Changes to a minibinder against a Streptomyces DUF2399 domain-containing protein

Target sequence: MDALASAGCVFAYHGDFDWPGIALANRVMQRYAAEPWRMSAVDYEYLATRAQLNGTPSIALIGPSSEAAWDKELAPTMDALGIALHEEAALDLLLEDLG

Starting design: QPPLVLVPYYGGGIIAIKMTPKQADENNDVIALILAKQYKKIKKIIKKSPKLLKFYKEMAKKGLKKYKKYKNDKKIIKKLKKIIND

A model of the two together, with the target as the first chain:
């Protein structure tokens, strides 16, 4: 991956919406200058609300919080809803972006 | 549709690496190595995108020629053949 970064390829990253996932996303975006990929506070709120409306069992947000360097509203939004989201929650949006 | 490589990342994350056709061609050996190592973990996603699957197979074919001729890495060659035939 470092060779492709050096060649000027554009990196985008999607990770889990839990506190370890946010901390990891900060490091990935810093290392590769990656753009957030469906990882905004707006994305999180939409996905969390949709999961609740669909009756998907909630995953509790556990552990120490982490600020998201790319979106200052994300951590407060996650704190307010208290729901963790993993890769399945966003898969349809990611596939739609791929074309 | 720009060429794109998906790389599974630690903790359930996914990296998308977007590139031009020129960048893909100039780096086809690095891309082929990534595909050979990562395809099994991400193939369910790749197969849901026909354009991306086509690109993966094209890059695997180009990488296969290079790995046979210059690097002769039997393990990578075998994995690239699996992508081409999937």
């Amino acid at each position: 991956m470092d060779a492709l970064a050096s060649a000027g390829c554009v990196f985008a990253y999607h990770g889990d919406f839990d506190w370890p996932g946010i901390a990891l996303a900060n490091r990935v975006m810093q290392r590769y200058a990656a753009e957030p990929w469906r990882m905004s506070a707006v994305d999180y709120e939409y996905l969390a609300t949709r999961a609740q409306l669909n009756g998907t069992p909630s995953i509790a947000l556990i552990g120490p919080s982490s600020e998201a360097a790319w979106d200052k509203e994300l951590a407060p939004t996650m704190d307010a809803l208290g729901i963790a989201l993993h890769e399945e929650a966003a898969l349809d949006l990611l596939l739609e972006d791929l074309g | 549709q720009p060429p794109l490589v998906l790389v599974p990342y630690y903790g359930g994350g996914i990296i998308a690496i977007k590139m031009t056709p020129k960048q893909a061609d100039e780096n086809n050996d690095v891309i082929a190595l990534i595909l050979a190592k990562q395809y099994k973990k991400i193939k369910k996603i790749i197969k849901k995108s026909p354009k991306l699957l086509k690109f993966y197979k094209e890059m695997a074919k180009k990488g296969l020629k290079k790995y046979k001729k210059y690097k002769n890495d039997k393990k990578i060659i075998k994995k690239l053949k699996k992508i081409i035939n999937d």

The starting design is an 86-residue minibinder. Its second strand pairs with a target strand, with backbone hydrogen bonds from binder I14, A16 and K18 to target H14, A12 and V10. Binder Y9, I15 and I17 cover a hydrophobic patch that includes target M1, F11, Y13 and V28, while the binder's first helix contacts both ends of the target chain. All structures and binding outcomes here are computed, with no experiment behind them. Changes always refer to the binder, and the baseline is the best design so far.

Candidate 1. Y9F and I17V alter both strands. Y9 contacts target M1, Y13, L24 and V28, and I17 contacts target M1, L4, C9 and F11. Against the baseline, the pair likely loses on binding by a wide margin. F9 lies against target E87 instead, and the shorter V17 misses target M1. Uncovering the hydrophobic patch is a plausible cause.

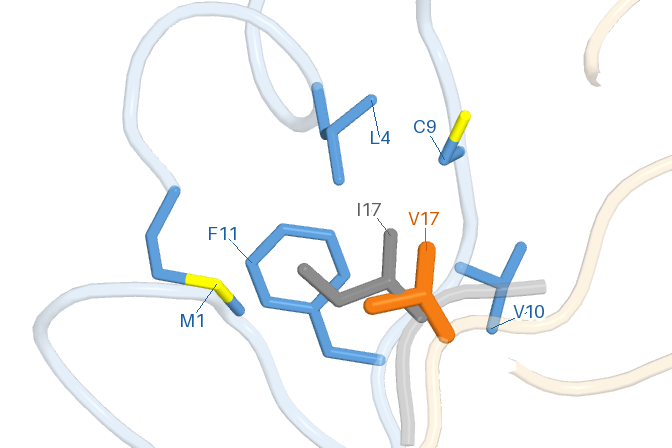
I17V near target M1, L4, C9 and F11, with the old side chain gray, the new one orange and target residues blue. Here and below, any dashes link polar atoms that lie close in one sampled model; the text counts only contacts that most of the models share.

Candidate 2. I14L changes a paired strand residue resting on target W37, and I34V shortens a helix residue that grazes target M1 and L4. With these changes, the binder is expected to bind less strongly. L14 keeps its backbone bond but moves to target E87, and V34 has no lasting contact. Either loss of nonpolar packing could matter.

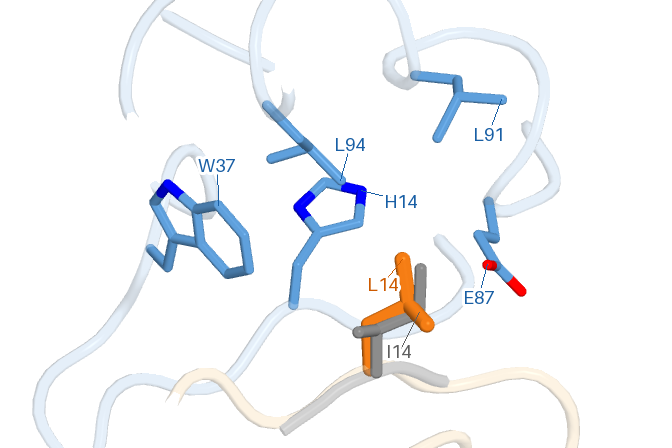
I14L near target H14, W37 and E87.

Candidate 3. Y9H replaces the tyrosine on the hydrophobic patch, and G13F adds a ring where glycine skims target Y13, H14 and G15. Predicted binding versus the baseline: much weaker. F13 reaches target Y13 and L24, but H9 makes no steady contact and binder I17 loses target M1. The new ring apparently cannot stand in for the tyrosine.

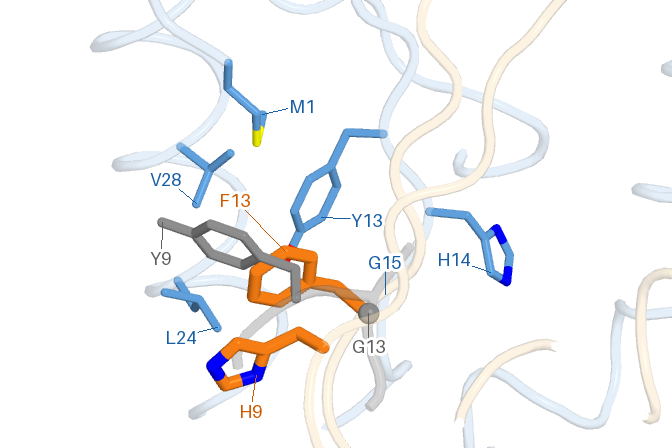
G13F and Y9H near target M1, Y13, L24 and V28.

Candidate 4. P8R replaces a first-strand proline with no regular target contact, and I14L again changes the residue on target W37. The binder is now predicted to bind more readily, and this becomes the baseline. R8 forms a salt bridge with target E87, L14 packs against that same glutamate, and binder S49 hydrogen-bonds to the backbone of target G99. Since I14L also appears in candidate 2, the charge pair is the likelier source of the gain.

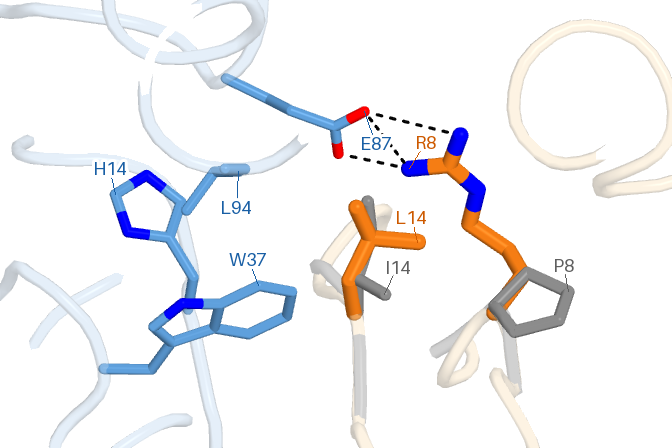
I14L and P8R near target H14, W37 and E87.

Candidate 5. L14H and I15L change neighbors on the paired strand. L14 touches target E87, and I15 sits among target M1, F11, Y13 and V28. The computed effect on binding is strongly unfavorable. H14 hydrogen-bonds to target E87, but the binder shifts and the R8 salt bridge breaks. L15 gains target Y32 while losing M1 and V28, so leucine's different branching may fit poorly.

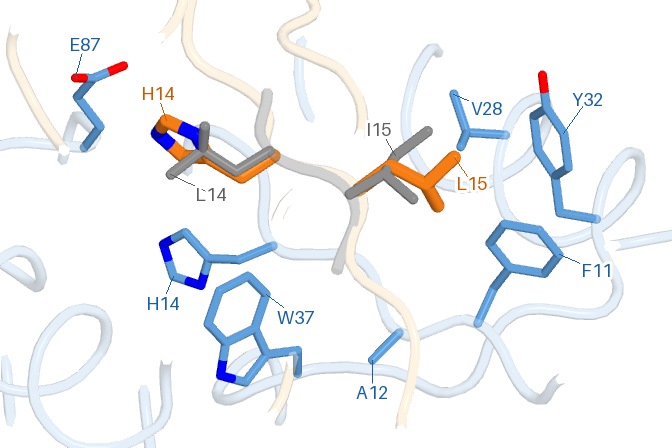
I15L and L14H near target F11, V28, Y32 and E87.

Candidate 6. Q1R, R8N, Y9L and Y10L come together. Q1 brushes target L98 and G99, R8 pairs with target E87, Y9 covers target M1, L24 and V28, and Y10 grazes target L24. Following these changes, modelled binding is far weaker. None of the new residues holds a contact. Losing both the salt bridge and the aromatic cover probably explains it.

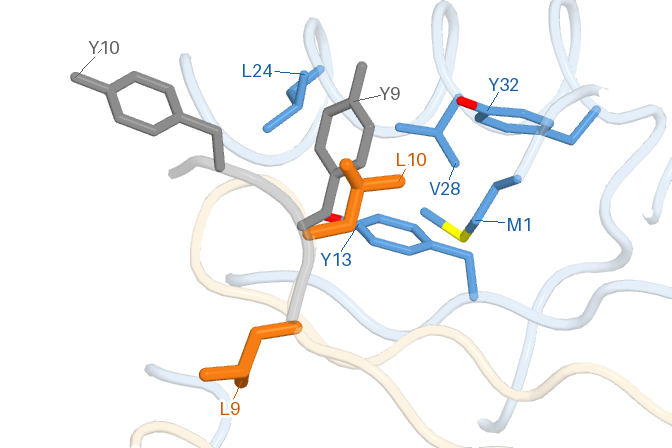
Y9L and Y10L near target M1, L24 and V28.

Candidate 7. The changes are R8Y, G13D, L14M and S49H. R8 and L14 engage target E87, G13 skims the target strand, and S49 bonds to target G99. Against the baseline, the set likely loses on binding. M14 reaches target W37 and L94, and H49 adds target L95, but Y8 cannot form the salt bridge. D13 hydrogen-bonds to target Y13 yet lies near target D16 and E87, where it is probably repelled.

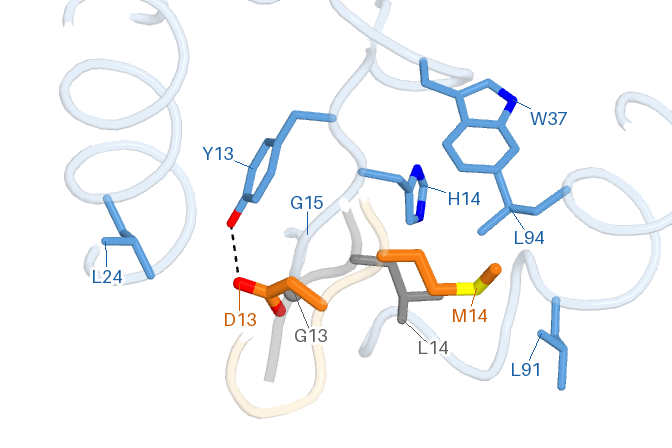
L14M and G13D near target Y13, G15, W37 and L94.

Candidate 8. V7I, L14M, I15F and Q23K alter residues on target M1, target E87, the hydrophobic patch and the backbone of target A7, respectively. So changed, the binder is expected to bind far less strongly. I7 and K23 retain the old contacts, and F15 adds target Y32. However, R8 loses its salt bridge and Y9 loses target M1. The bulky ring may displace the first strand, though it is not tested alone.

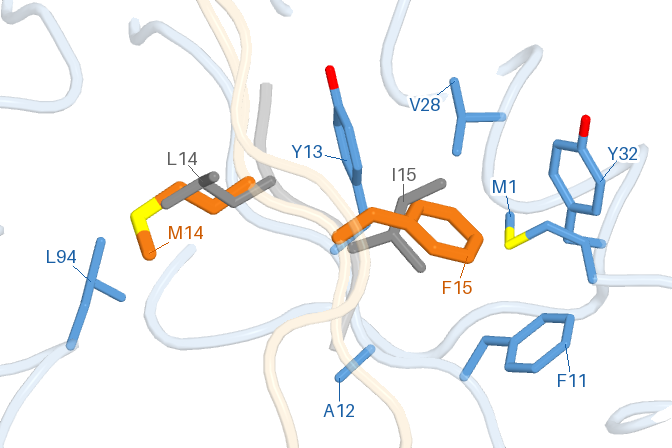
I15F and L14M near target F11, V28, Y32 and L94.

Candidate 9. L6M, L14M, I15T and S49R replace residues on target W37, target E87, the patch and target G99, respectively. Predicted binding versus the baseline: much weaker. M14 and R49 find new partners, but M6 has none, T15 keeps only target F11, and Y9 leaves target L24 and V28. Threonine seems too small and polar for this site.

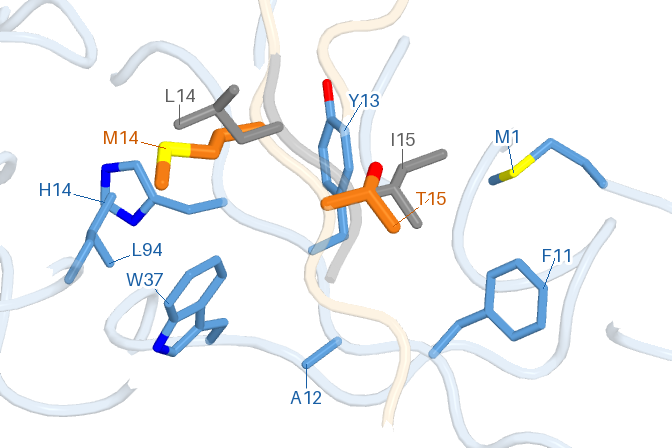
L14M and I15T near target M1, F11, Y13 and W37.

Candidate 10. L14Q and S49Q put glutamines where the baseline touches target E87 and bonds to target G99. The binder is now predicted to bind less readily. Q14 keeps leucine's contacts, but Q49 loses the hydrogen bond, and binder I15, I34 and I45 each give up a hydrophobic contact. The cost may come from this general loosening.

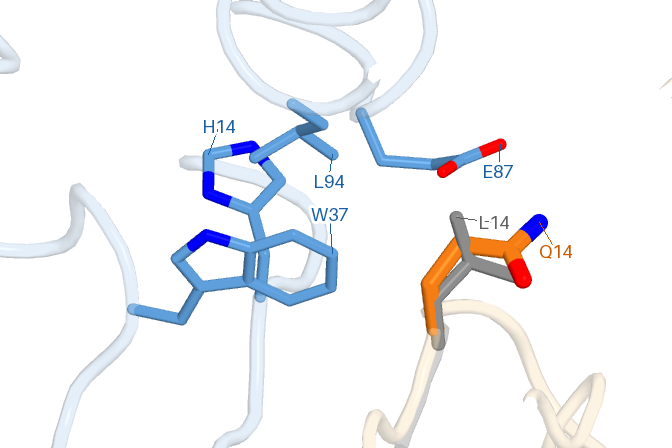
L14Q near target H14, W37 and E87.

Candidate 11. The changes are P2N, L4V, K18Y and L35M. Binder L4 rests on target L98, K18 pairs with the backbone of target V10, and P2 and L35 make no consistent contact. The computed effect on binding is favorable, and this becomes the baseline. The changed positions keep the same partners, while binder L6 moves from target W37 to L98 and Y9 loses target M1. These contacts do not explain the gain, although valine and tyrosine both suit strands.

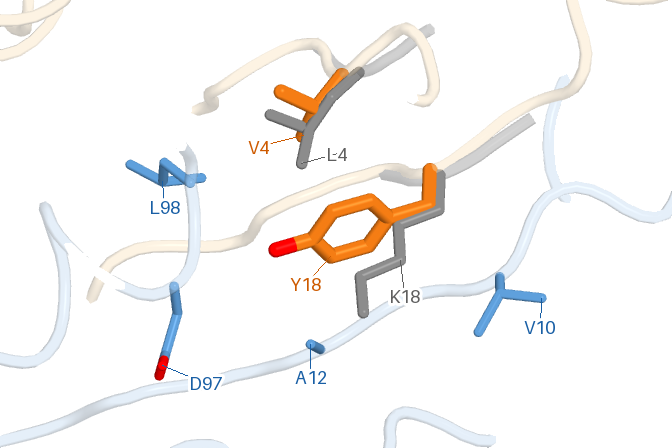
K18Y and L4V near target V10 and L98.

Candidate 12. P3N changes a loop residue with no steady target contact, and N27F changes a helix residue on target L4. Following these changes, modelled binding is about as strong as before, and the baseline stays. F27 adds target A7, but binder M19, V30 and I34 each lose a contact, which may cancel the benefit.

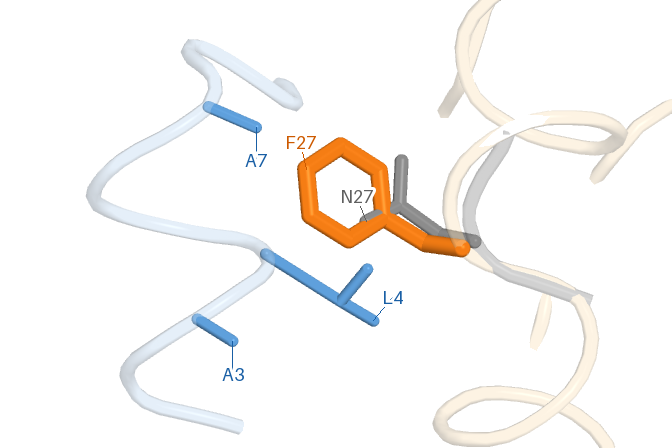
N27F near target A3, L4 and A7.

Candidate 13. N27F, again replacing the asparagine on target L4, comes with Q1N at the binder's free tip. Against the baseline, the pair likely ties on binding and is not kept. F27 again reaches target A7, while binder M19 and V30 lose contacts. The ring appears to trade packing with its neighbors.

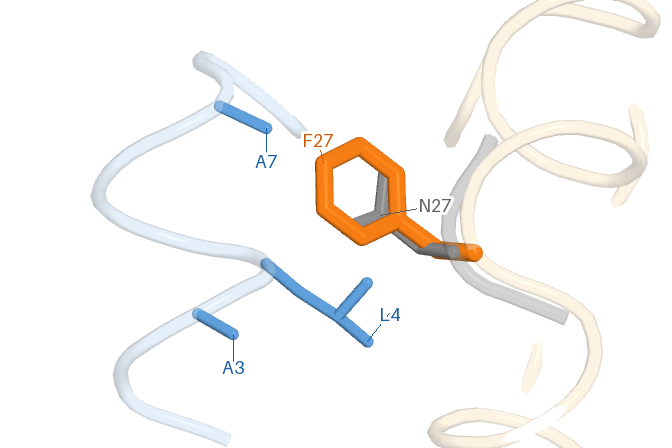
N27F beside target A3, L4 and A7.

Candidate 14. The changes are R8L, L14K, I15V and N27R. R8 pairs with target E87, L14 now rests on target W37, I15 spans the patch including target Y32, and N27 touches target L4. With these changes, the binder is expected to bind less strongly. K14 forms salt bridges with target E87 and E88, but L8 turns to target M1 and V15 retains only target M1 and Y13. The relocated charge apparently cannot offset the thinner packing.

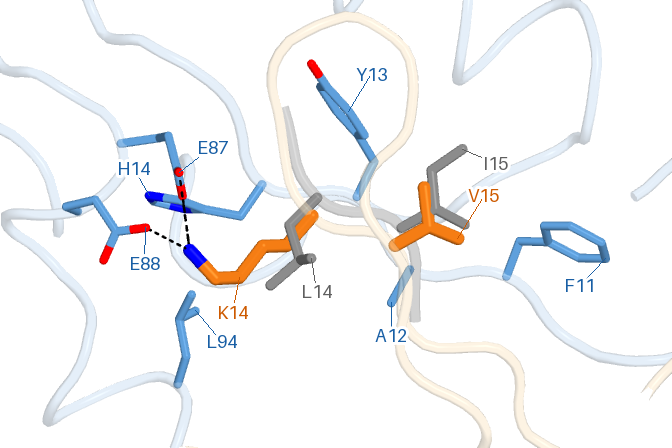
L14K and I15V near target F11, Y13, E87 and E88.

Candidate 15. I15T changes the residue spanning the patch, and I45E changes a helix residue grazing target E87, L91, L95 and L98. Predicted binding versus the baseline: much weaker. As in candidate 9, T15 keeps only target F11 and Y9 loses target L24 and V28, suggesting that I15 supports the tyrosine. E45 makes no lasting contact with this acidic and hydrophobic surface.

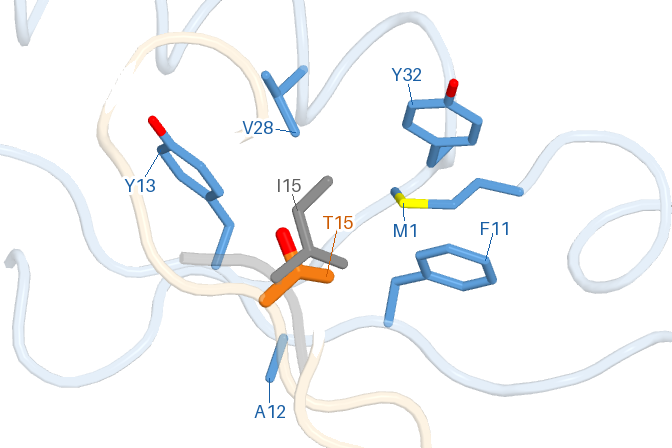
I15T near target M1, F11, Y13, V28 and Y32.

Candidate 16. V4D changes the first-strand residue on target L98, and Y10K changes a loop residue skimming target L24. The binder is now predicted to bind far less readily. K10 still skims that leucine, but D4 loses its contact. Aspartate is a poor strand former and a poor partner for leucine, so it is the likelier cause, though neither change is isolated.

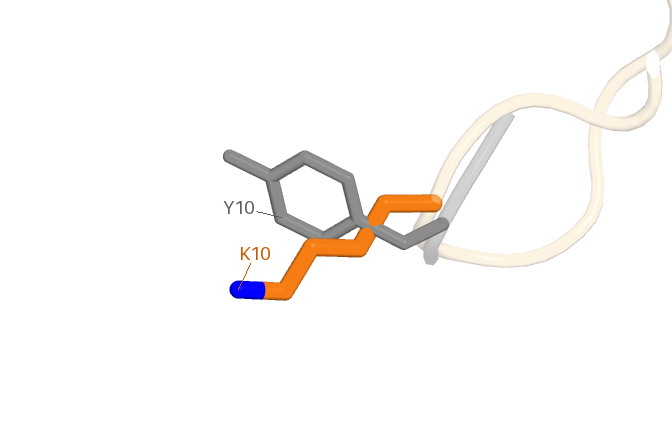
Y10K, with no target residue close enough to be drawn.

The best design is candidate 11, which carries P8R and I14L from candidate 4 along with P2N, L4V, K18Y and L35M. It is predicted to bind better than the starting design, with a confidently modelled interface.

Final sequence: QNPVVLVRYYGGGLIAIYMTPKQADENNDVIALIMAKQYKKIKKIIKKSPKLLKFYKEMAKKGLKKYKKYKNDKKIIKKLKKIIND

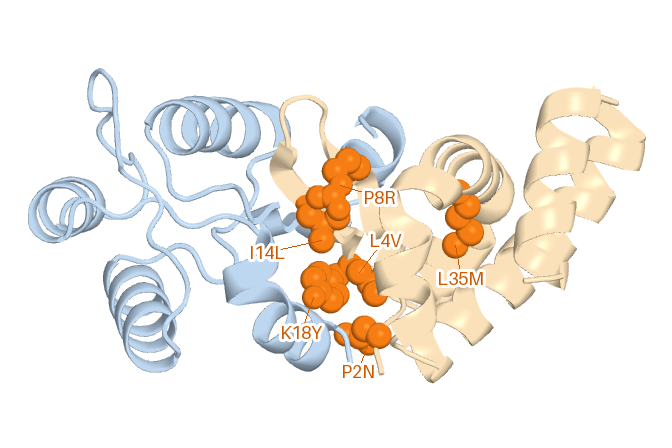
The final complex, with the target pale blue, the binder pale orange and side chains that differ from the start as orange spheres.

Against this target, the predictions favor a strand paired through binder positions 14, 16 and 18, with hydrophobic side chains covering the adjacent patch. They favor tyrosine at binder 9 and isoleucine at 15 and 17, although the substitutions there all come with other changes. They also favor arginine at binder 8 facing target E87, leucine at 14, nonpolar residues at 4 and 6 against target L98, and serine at 49 by target G99. Position 27 tolerates phenylalanine without gain. The predictions disfavor shrinking, enlarging or adding polarity to position 15, giving up the R8 salt bridge, and placing acidic residues at binder 4, 13 or 45.